# Replacements in a minibinder against a grass hydrolase-like protein

An arginine stood out on a helix of the target, a turn away from an aspartate and beside a leucine-rich strand. This site belonged to haloacid dehalogenase-like hydrolase domain-containing protein 3 from the grasses (Poaceae), and its designed partner was a 70-residue minibinder. All structures and binding outcomes here were computed, not measured.

Target sequence: SPAYGGLLLDAGGTLLQLAQPVAETYATLGRPYGVMKSEKYIMEGFKRAFSAPWPKTLRYQGDGRPFWKIVVAEATDCTNNNYFEEVYQYYAHGDAWRLPGGAYRTLRDLKDSGVKLAVVSNFDTRLRKLLKDLNVSHLV

Starting binder sequence: MEEVRIYQIGDKRYLVILRTSDTIAVGTYNNLADILPEFAKKFSGFSIQVFDDEEEVFELIKELVLEFLR

Predicted structure:
Amino acid sequence: SPAYGGLLLDAGGTLLQLAQPVAETYATLGRPYGVMKSEKYIMEGFKRAFSAPWPKTLRYQGDGRPFWKIVVAEATDCTNNNYFEEVYQYYAHGDAWRLPGGAYRTLRDLKDSGVKLAVVSNFDTRLRKLLKDLNVSHLV
Amino acid sequence: MEEVRIYQIGDKRYLVILRTSDTIAVGTYNNLADILPEFAKKFSGFSIQVFDDEEEVFELIKELVLEFLR
Repeated sequence: SPAYGGLLLDAGGTLLQLAQPVAETYATLGRPYGVMKSEKYIMEGFKRAFSAPWPKTLRYQGDGRPFWKIVVAEATDCTNNNYFEEVYQYYAHGDAWRLPGGAYRTLRDLKDSGVKLAVVSNFDTRLRKLLKDLNVSHLV
Repeated sequence: MEEVRIYQIGDKRYLVILRTSDTIAVGTYNNLADILPEFAKKFSGFSIQVFDDEEEVFELIKELVLEFLR
């Protein structure tokens, strides 16, 4: 009998791409809060914090705020809670993200061909809303 | 019958495709060293293709998924 197949597609970095560089966003949103670090400084801190060997229970659990609060603070040297929440909410909306070129058409074509699609993700709980904001939730 | 294919799709961007008997998993990584130790024992092939266009990456994904499910 034929094999019944499906596609498990990773979200962050594969289906969901950043609309703008993270350091630009952190710097722009940070100006009212006194963030004066260069985008280069911010990007270096972001990469260091994001790539650190964090416990999986912190990095991939819940709505992501505990992990991302640490990352934002490391990147910007700013621990203002209102700043963090503004950054967090920015990334909770589809405007912060984009689908790579060809992604929507590929998913639609695969679904129309009978391929079962699922998004498998260590993304936090904002994922479902982001997929709706980007008009792909009906394909998954 | 597990198969792992790895494609370099940009500077420090690697598309990893894992095929099992009934599932295809696709993800990206930005460090080849994170990939090879985990997959070395099950590695069936490695390809390096550099893409200038994100649409080419997703067309590759579509072609491979349809090939694997035939």

At the start, the binder's third strand paired with the target's backbone at G6, L8 and D10, while its second helix lay along the target from P100 to L110. Each candidate was compared with the template, meaning the best design up to that point.

## K62T+L66E

The first candidate carried K62T+L66E, and the predicted call was sharply reduced binding. On the binder's second helix, K62 had formed a salt bridge with target D109 and leaned on target T106 and L110, while binder L66 also covered that leucine. The candidate could not be placed reliably. Shortening the lysine and putting a charge beside a hydrophobic patch could each have hurt.

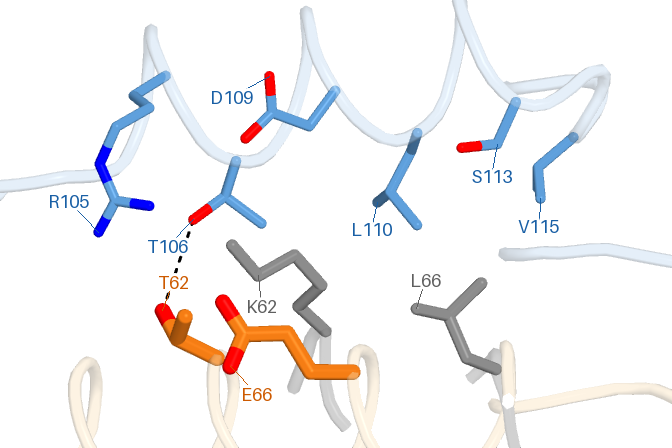
K62T+L66E, with old side chains in gray, new ones in orange, and target residues including T106, D109 and L110 in blue. Each close-up shows one of several predicted models, with close polar atoms joined by dashes; the description keeps to bonds found in a majority of the models.

## T23I

If T23I was introduced, binding was expected to stay about the same. Threonine and isoleucine at this binder loop position both touched target L8, so the extra hydrophobic character apparently added little. The template kept T23.

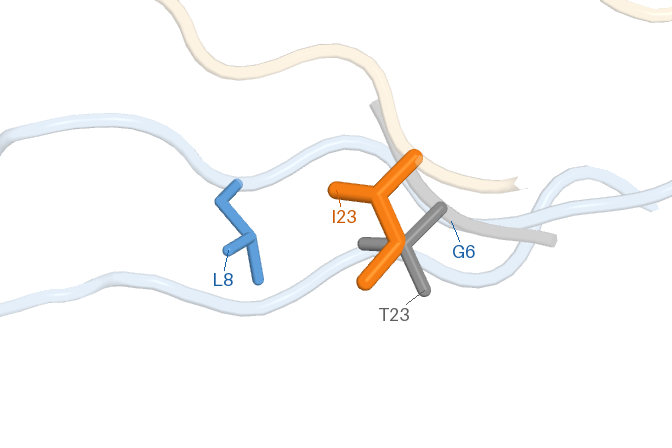
T23I beside target G6 and L8.

## I24L+V26Y

For the binder carrying I24L+V26Y, modelled association was strongly disfavored relative to the template. Both positions lay in the pairing strand, where I24 had made backbone hydrogen bonds to target G6 and L8, and V26 to target L8 and D10. Their side chains had met target L7 and, for V26, L9. No dependable pose emerged. Tyrosine may have been too bulky, although the leucine could also have contributed.

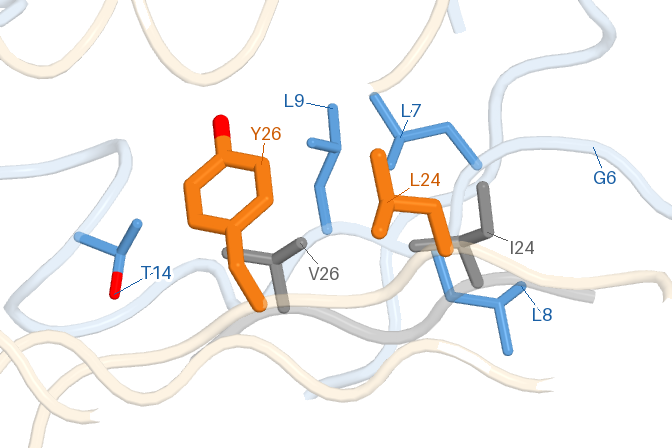
I24L+V26Y with target G6, L7, L8, L9 and T14.

## I24E+L66M

Against the template, I24E+L66M likely lost on predicted binding. Binder I24 had rested against target L7, and binder L66 against target L110, but the candidate's placement was uncertain. Methionine remained hydrophobic, which made the charged glutamate the likelier culprit, though the pair could not establish that.

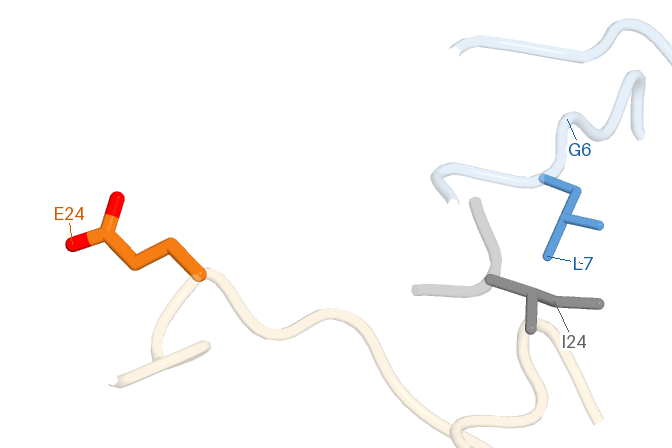
I24E near target G6 and L7, with the candidate laid onto the template's pose.

## E54I

Introducing E54I decreased the binder's predicted affinity. From the second helix, E54 had formed a salt bridge with target R98, touched target P100 and hydrogen-bonded to the backbone of target G101. The candidate gave no trustworthy pose. The position may have benefited from glutamate's combination of reach and polarity, which isoleucine lacked.

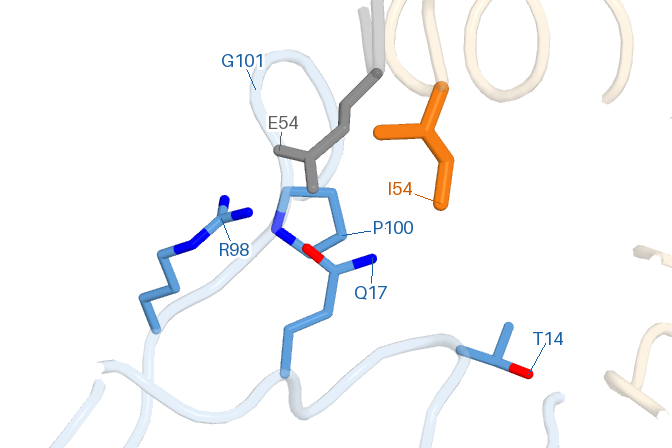
E54I among target R98, P100 and G101.

## F58Q

F58Q versus the template gave a large predicted advantage to the template. Binder F58, on the second helix, had nestled against target P100, G102, A103 and T106. Such small residues leave room for a broad ring. Glutamine's contacts could not be established, but a flexible polar side chain probably filled that space poorly.

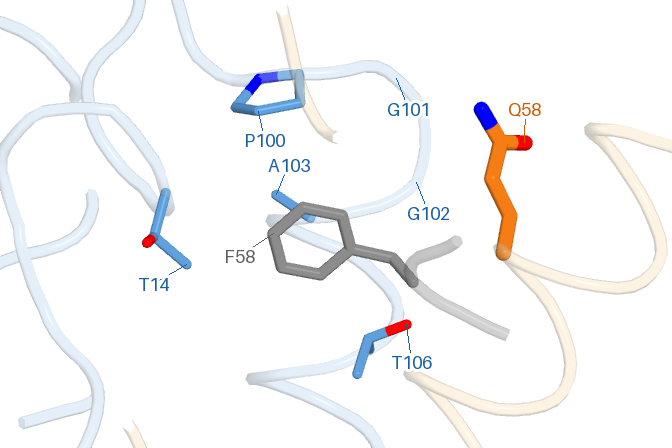
F58Q near target P100, G102, A103 and T106, with the candidate superimposed on the template's pose.

## T28A+E54D

Next came T28A+E54D, and the predicted call was reduced binding. Binder T28, on the third strand, had hydrogen-bonded to target G13 and T14, while binder E54 had reached target R98 and G101. No reliable arrangement was found. Alanine removed a hydroxyl and aspartate shortened the acid's reach, and either might have accounted for the loss.

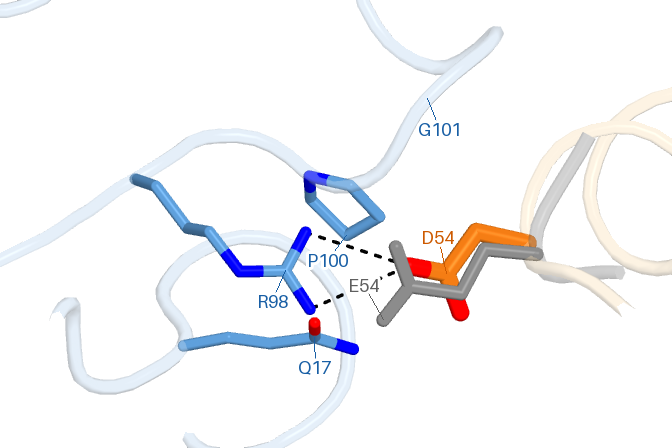
E54D with target Q17, R98, P100 and G101.

## G27L+F58V

If G27L+F58V was introduced, binding was predicted to weaken greatly. Binder G27, in the pairing strand, had only grazed target D10 and T14, whereas binder F58 had filled the space beside target A103. The complex was too uncertain to read. Valine was plausibly too small to stand in for the ring, and leucine may have crowded the strand.

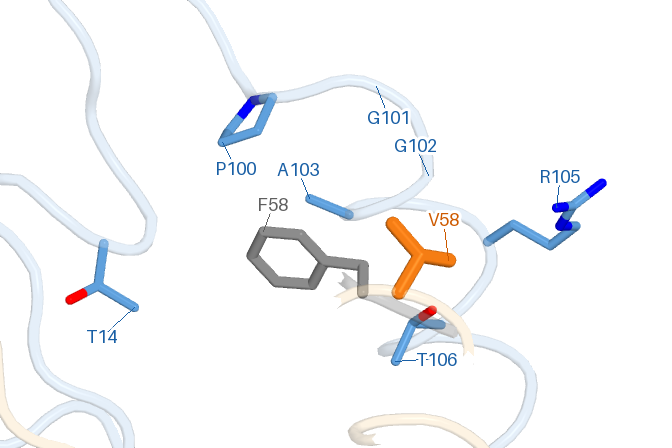
F58V facing target P100, G102, A103 and T106.

## A25E+F58W

For the binder carrying A25E+F58W, computed association was favored over the template. Binder W58 kept the phenylalanine's contacts and also reached target L9 and T14. In the pairing strand, E25 lay against target L8, which alanine had scarcely reached. The larger ring probably filled the hollow better, consistent with the glutamine and valine results, but the credit could not be divided. Both replacements entered the template.

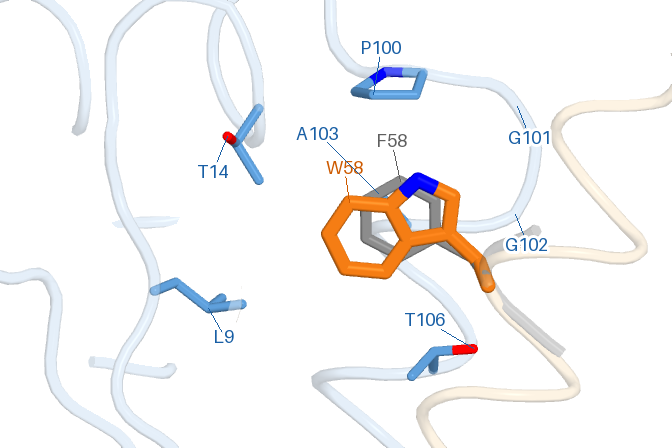
F58W with target L9, T14, P100, A103 and T106.

## T28S+L66Y

Against the template, T28S+L66Y likely won on predicted binding. Binder S28 preserved threonine's hydrogen bonds and added one to the backbone of target T14, as did binder R13. Binder Y66 still covered target L110 and now touched and hydrogen-bonded to target S113. A ring tipped with a hydroxyl seemed suited to that partly polar surface. The gain came even though binder E54 lost its links to target R98 and G101. Both replacements were carried forward.

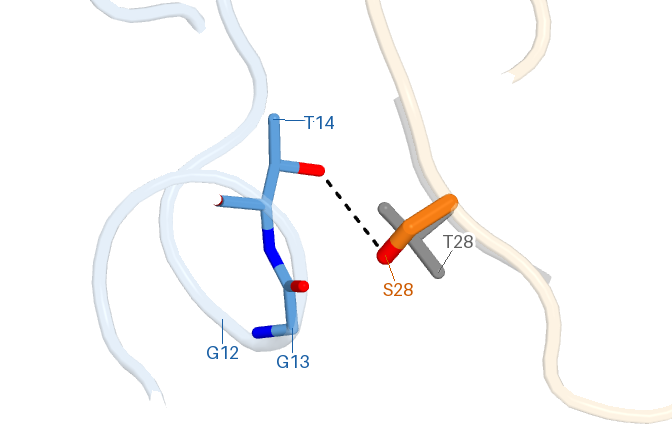
T28S beside target G12, G13 and T14.

## I24V+E54D

Introducing I24V+E54D greatly decreased predicted affinity. Binder V24 kept the strand pairing and its contact with target L7, and binder D54 touched target G101 as well as P100. Elsewhere, binder R13 and S28 lost hydrogen bonds to the backbone of target T14, although binder W58 gained contacts. Shortening these side chains may have shifted the fit, but the contacts did not explain so large a drop.

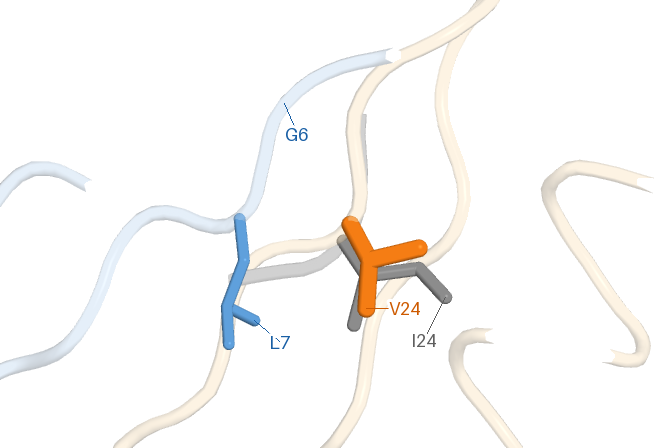
I24V next to target G6 and L7.

## D22K

D22K versus the template ended in a predicted tie. Binder D22, in a loop, had by now only brushed target Y4, G5 and G6, and K22 made a backbone hydrogen bond with that G6. Such bonds need no particular charge, which may explain why the reversal was tolerated. The template retained D22.

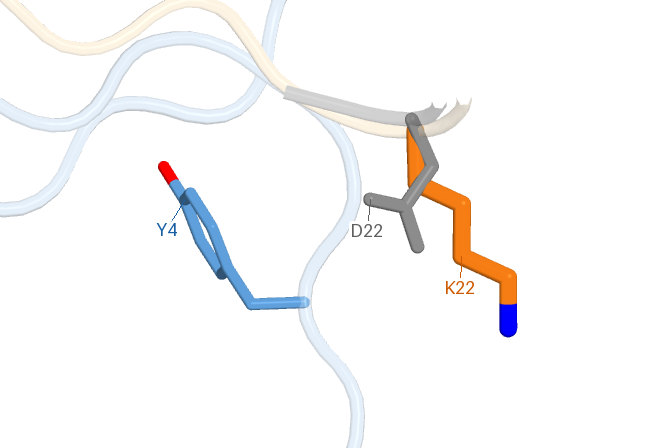
D22K near target Y4.

## R13T+K62M

For R13T+K62M, the predicted call was much weaker binding. Binder R13 had reached from the second strand to the backbone of target G13 and T14, whereas threonine made no lasting contact. Binder M62 still touched target T106 and L110 but could not replace lysine's salt bridge to target D109. Either loss of a long, positively charged side chain could have been responsible.

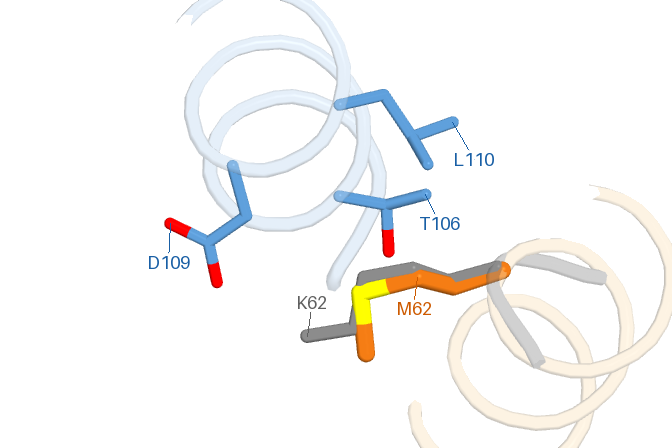
K62M with target T106, D109 and L110.

## V26L

If V26L was introduced, binding was predicted to improve. Binder L26 maintained the backbone bonds to target L8 and D10 and the contact with target L9, and extended to target T14. Farther away, binder R19 met target P2, and binder S21 and D22 bonded to the backbone of target A3. Some contacts disappeared, including binder I24's bond to target G6 and binder W58's contact with target L9. Leucine's extra reach probably improved the fit and slightly reseated the strand. V26L joined the template.

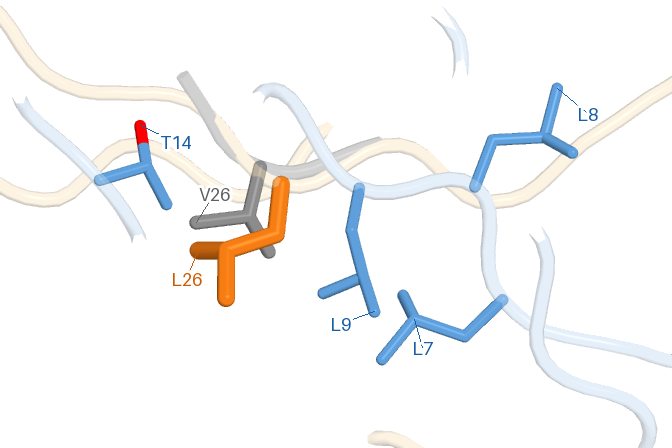
V26L among target L7, L8, L9 and T14.

## D22Y+L26Y

For the binder carrying D22Y+L26Y, modelled association was heavily disfavored relative to the template. Binder D22 had paired with the backbone of target A3 and Y4, and binder L26 had fitted against target L9 and T14. As with the earlier tyrosine at binder position 26, no credible pose resulted. This suggested a size limit there, although that tyrosine was never tested alone.

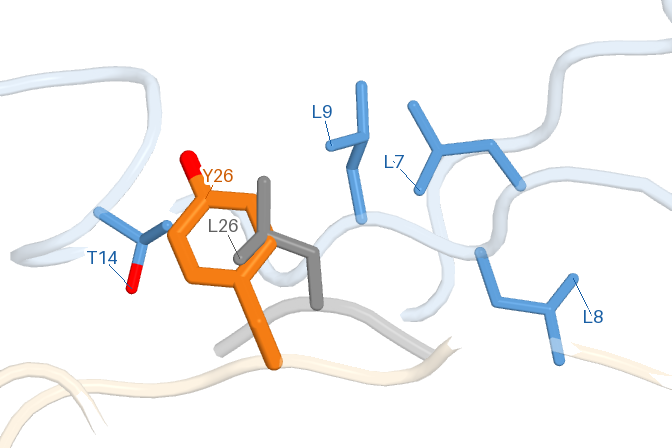
L26Y with target L7, L8, L9 and T14.

## I24V+E55Y

Against the template, I24V+E55Y likely lost on predicted binding, and by a wide margin. Binder V24 regained the backbone bond to target G6 but lacked isoleucine's contact with target P2. On the binder's helix, Y55 touched and hydrogen-bonded to target R105 in place of glutamate's salt bridge. Binder R19, S21 and D22 also let go of target P2 and A3. The lost charge pair and the looser hold on the target's N-terminus were both plausible causes.

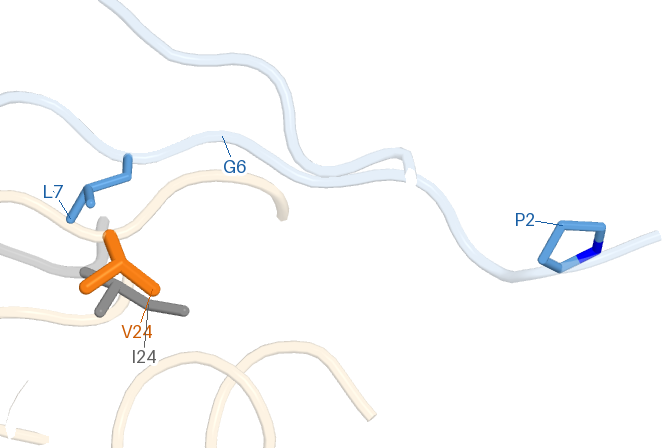
I24V alongside target P2, G6 and L7.

## E59M+L69F

Introducing E59M+L69F decreased the computed affinity. On the binder's second helix, M59 gave up the salt bridge to target R105 and only skimmed target T106. Binder F69 kept leucine's contact with target G5 but lost those with target V115 and S1, and the hold of binder R19, S21 and D22 on target P2 and A3 vanished again. Removing an acid near target D109 apparently did not compensate.

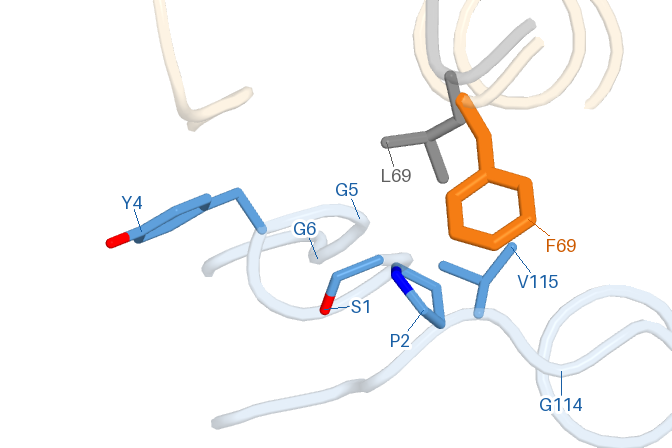
L69F with target S1, G5 and V115.

## The resulting design

The best design carried A25E+V26L+T28S+F58W+L66Y. It was predicted to bind far better than the starting design, and its interface was modelled with confidence.

Final binder sequence: MEEVRIYQIGDKRYLVILRTSDTIELGSYNNLADILPEFAKKFSGFSIQVFDDEEEVWELIKELVYEFLR

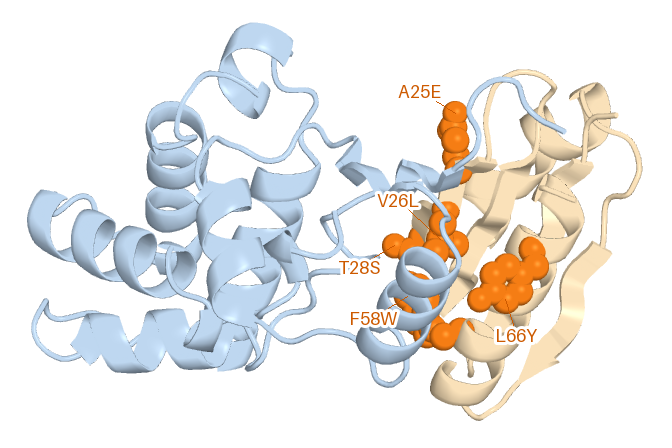
The whole final complex, with the target in pale blue, the binder in pale orange and side chains that differ from the start as orange spheres.

## What this target wanted

The predictions favored a binder strand paired with the target's backbone at L8 and D10. Along that strand they favored isoleucine at 24, leucine at 26 and a small hydroxyl side chain at 28 to meet target G13 and T14, whose loop binder R13 also reached. Of the retained replacements, only V26L showed its benefit alone.

On the binder's helix, they favored a large aromatic residue at 58, hydrophobic side chains at 65 and 69, and tyrosine at 66 against target L110 and S113. Charges complemented the target's helix, with binder E55 and E59 facing target R105 and binder K62 facing target D109. Glutamate remained the preferred choice at binder position 54, even though its salt bridge did not persist.

The predictions argued directly against glutamine at binder position 58 and isoleucine at 54. Less certainly, because the replacements came in pairs, they argued against valine at 58, tyrosine at 26, an acid at 66, any tested departure from I24, and removing the charges that met the target's helix. The binder's loop was more forgiving, accepting D22K or T23I with little predicted change.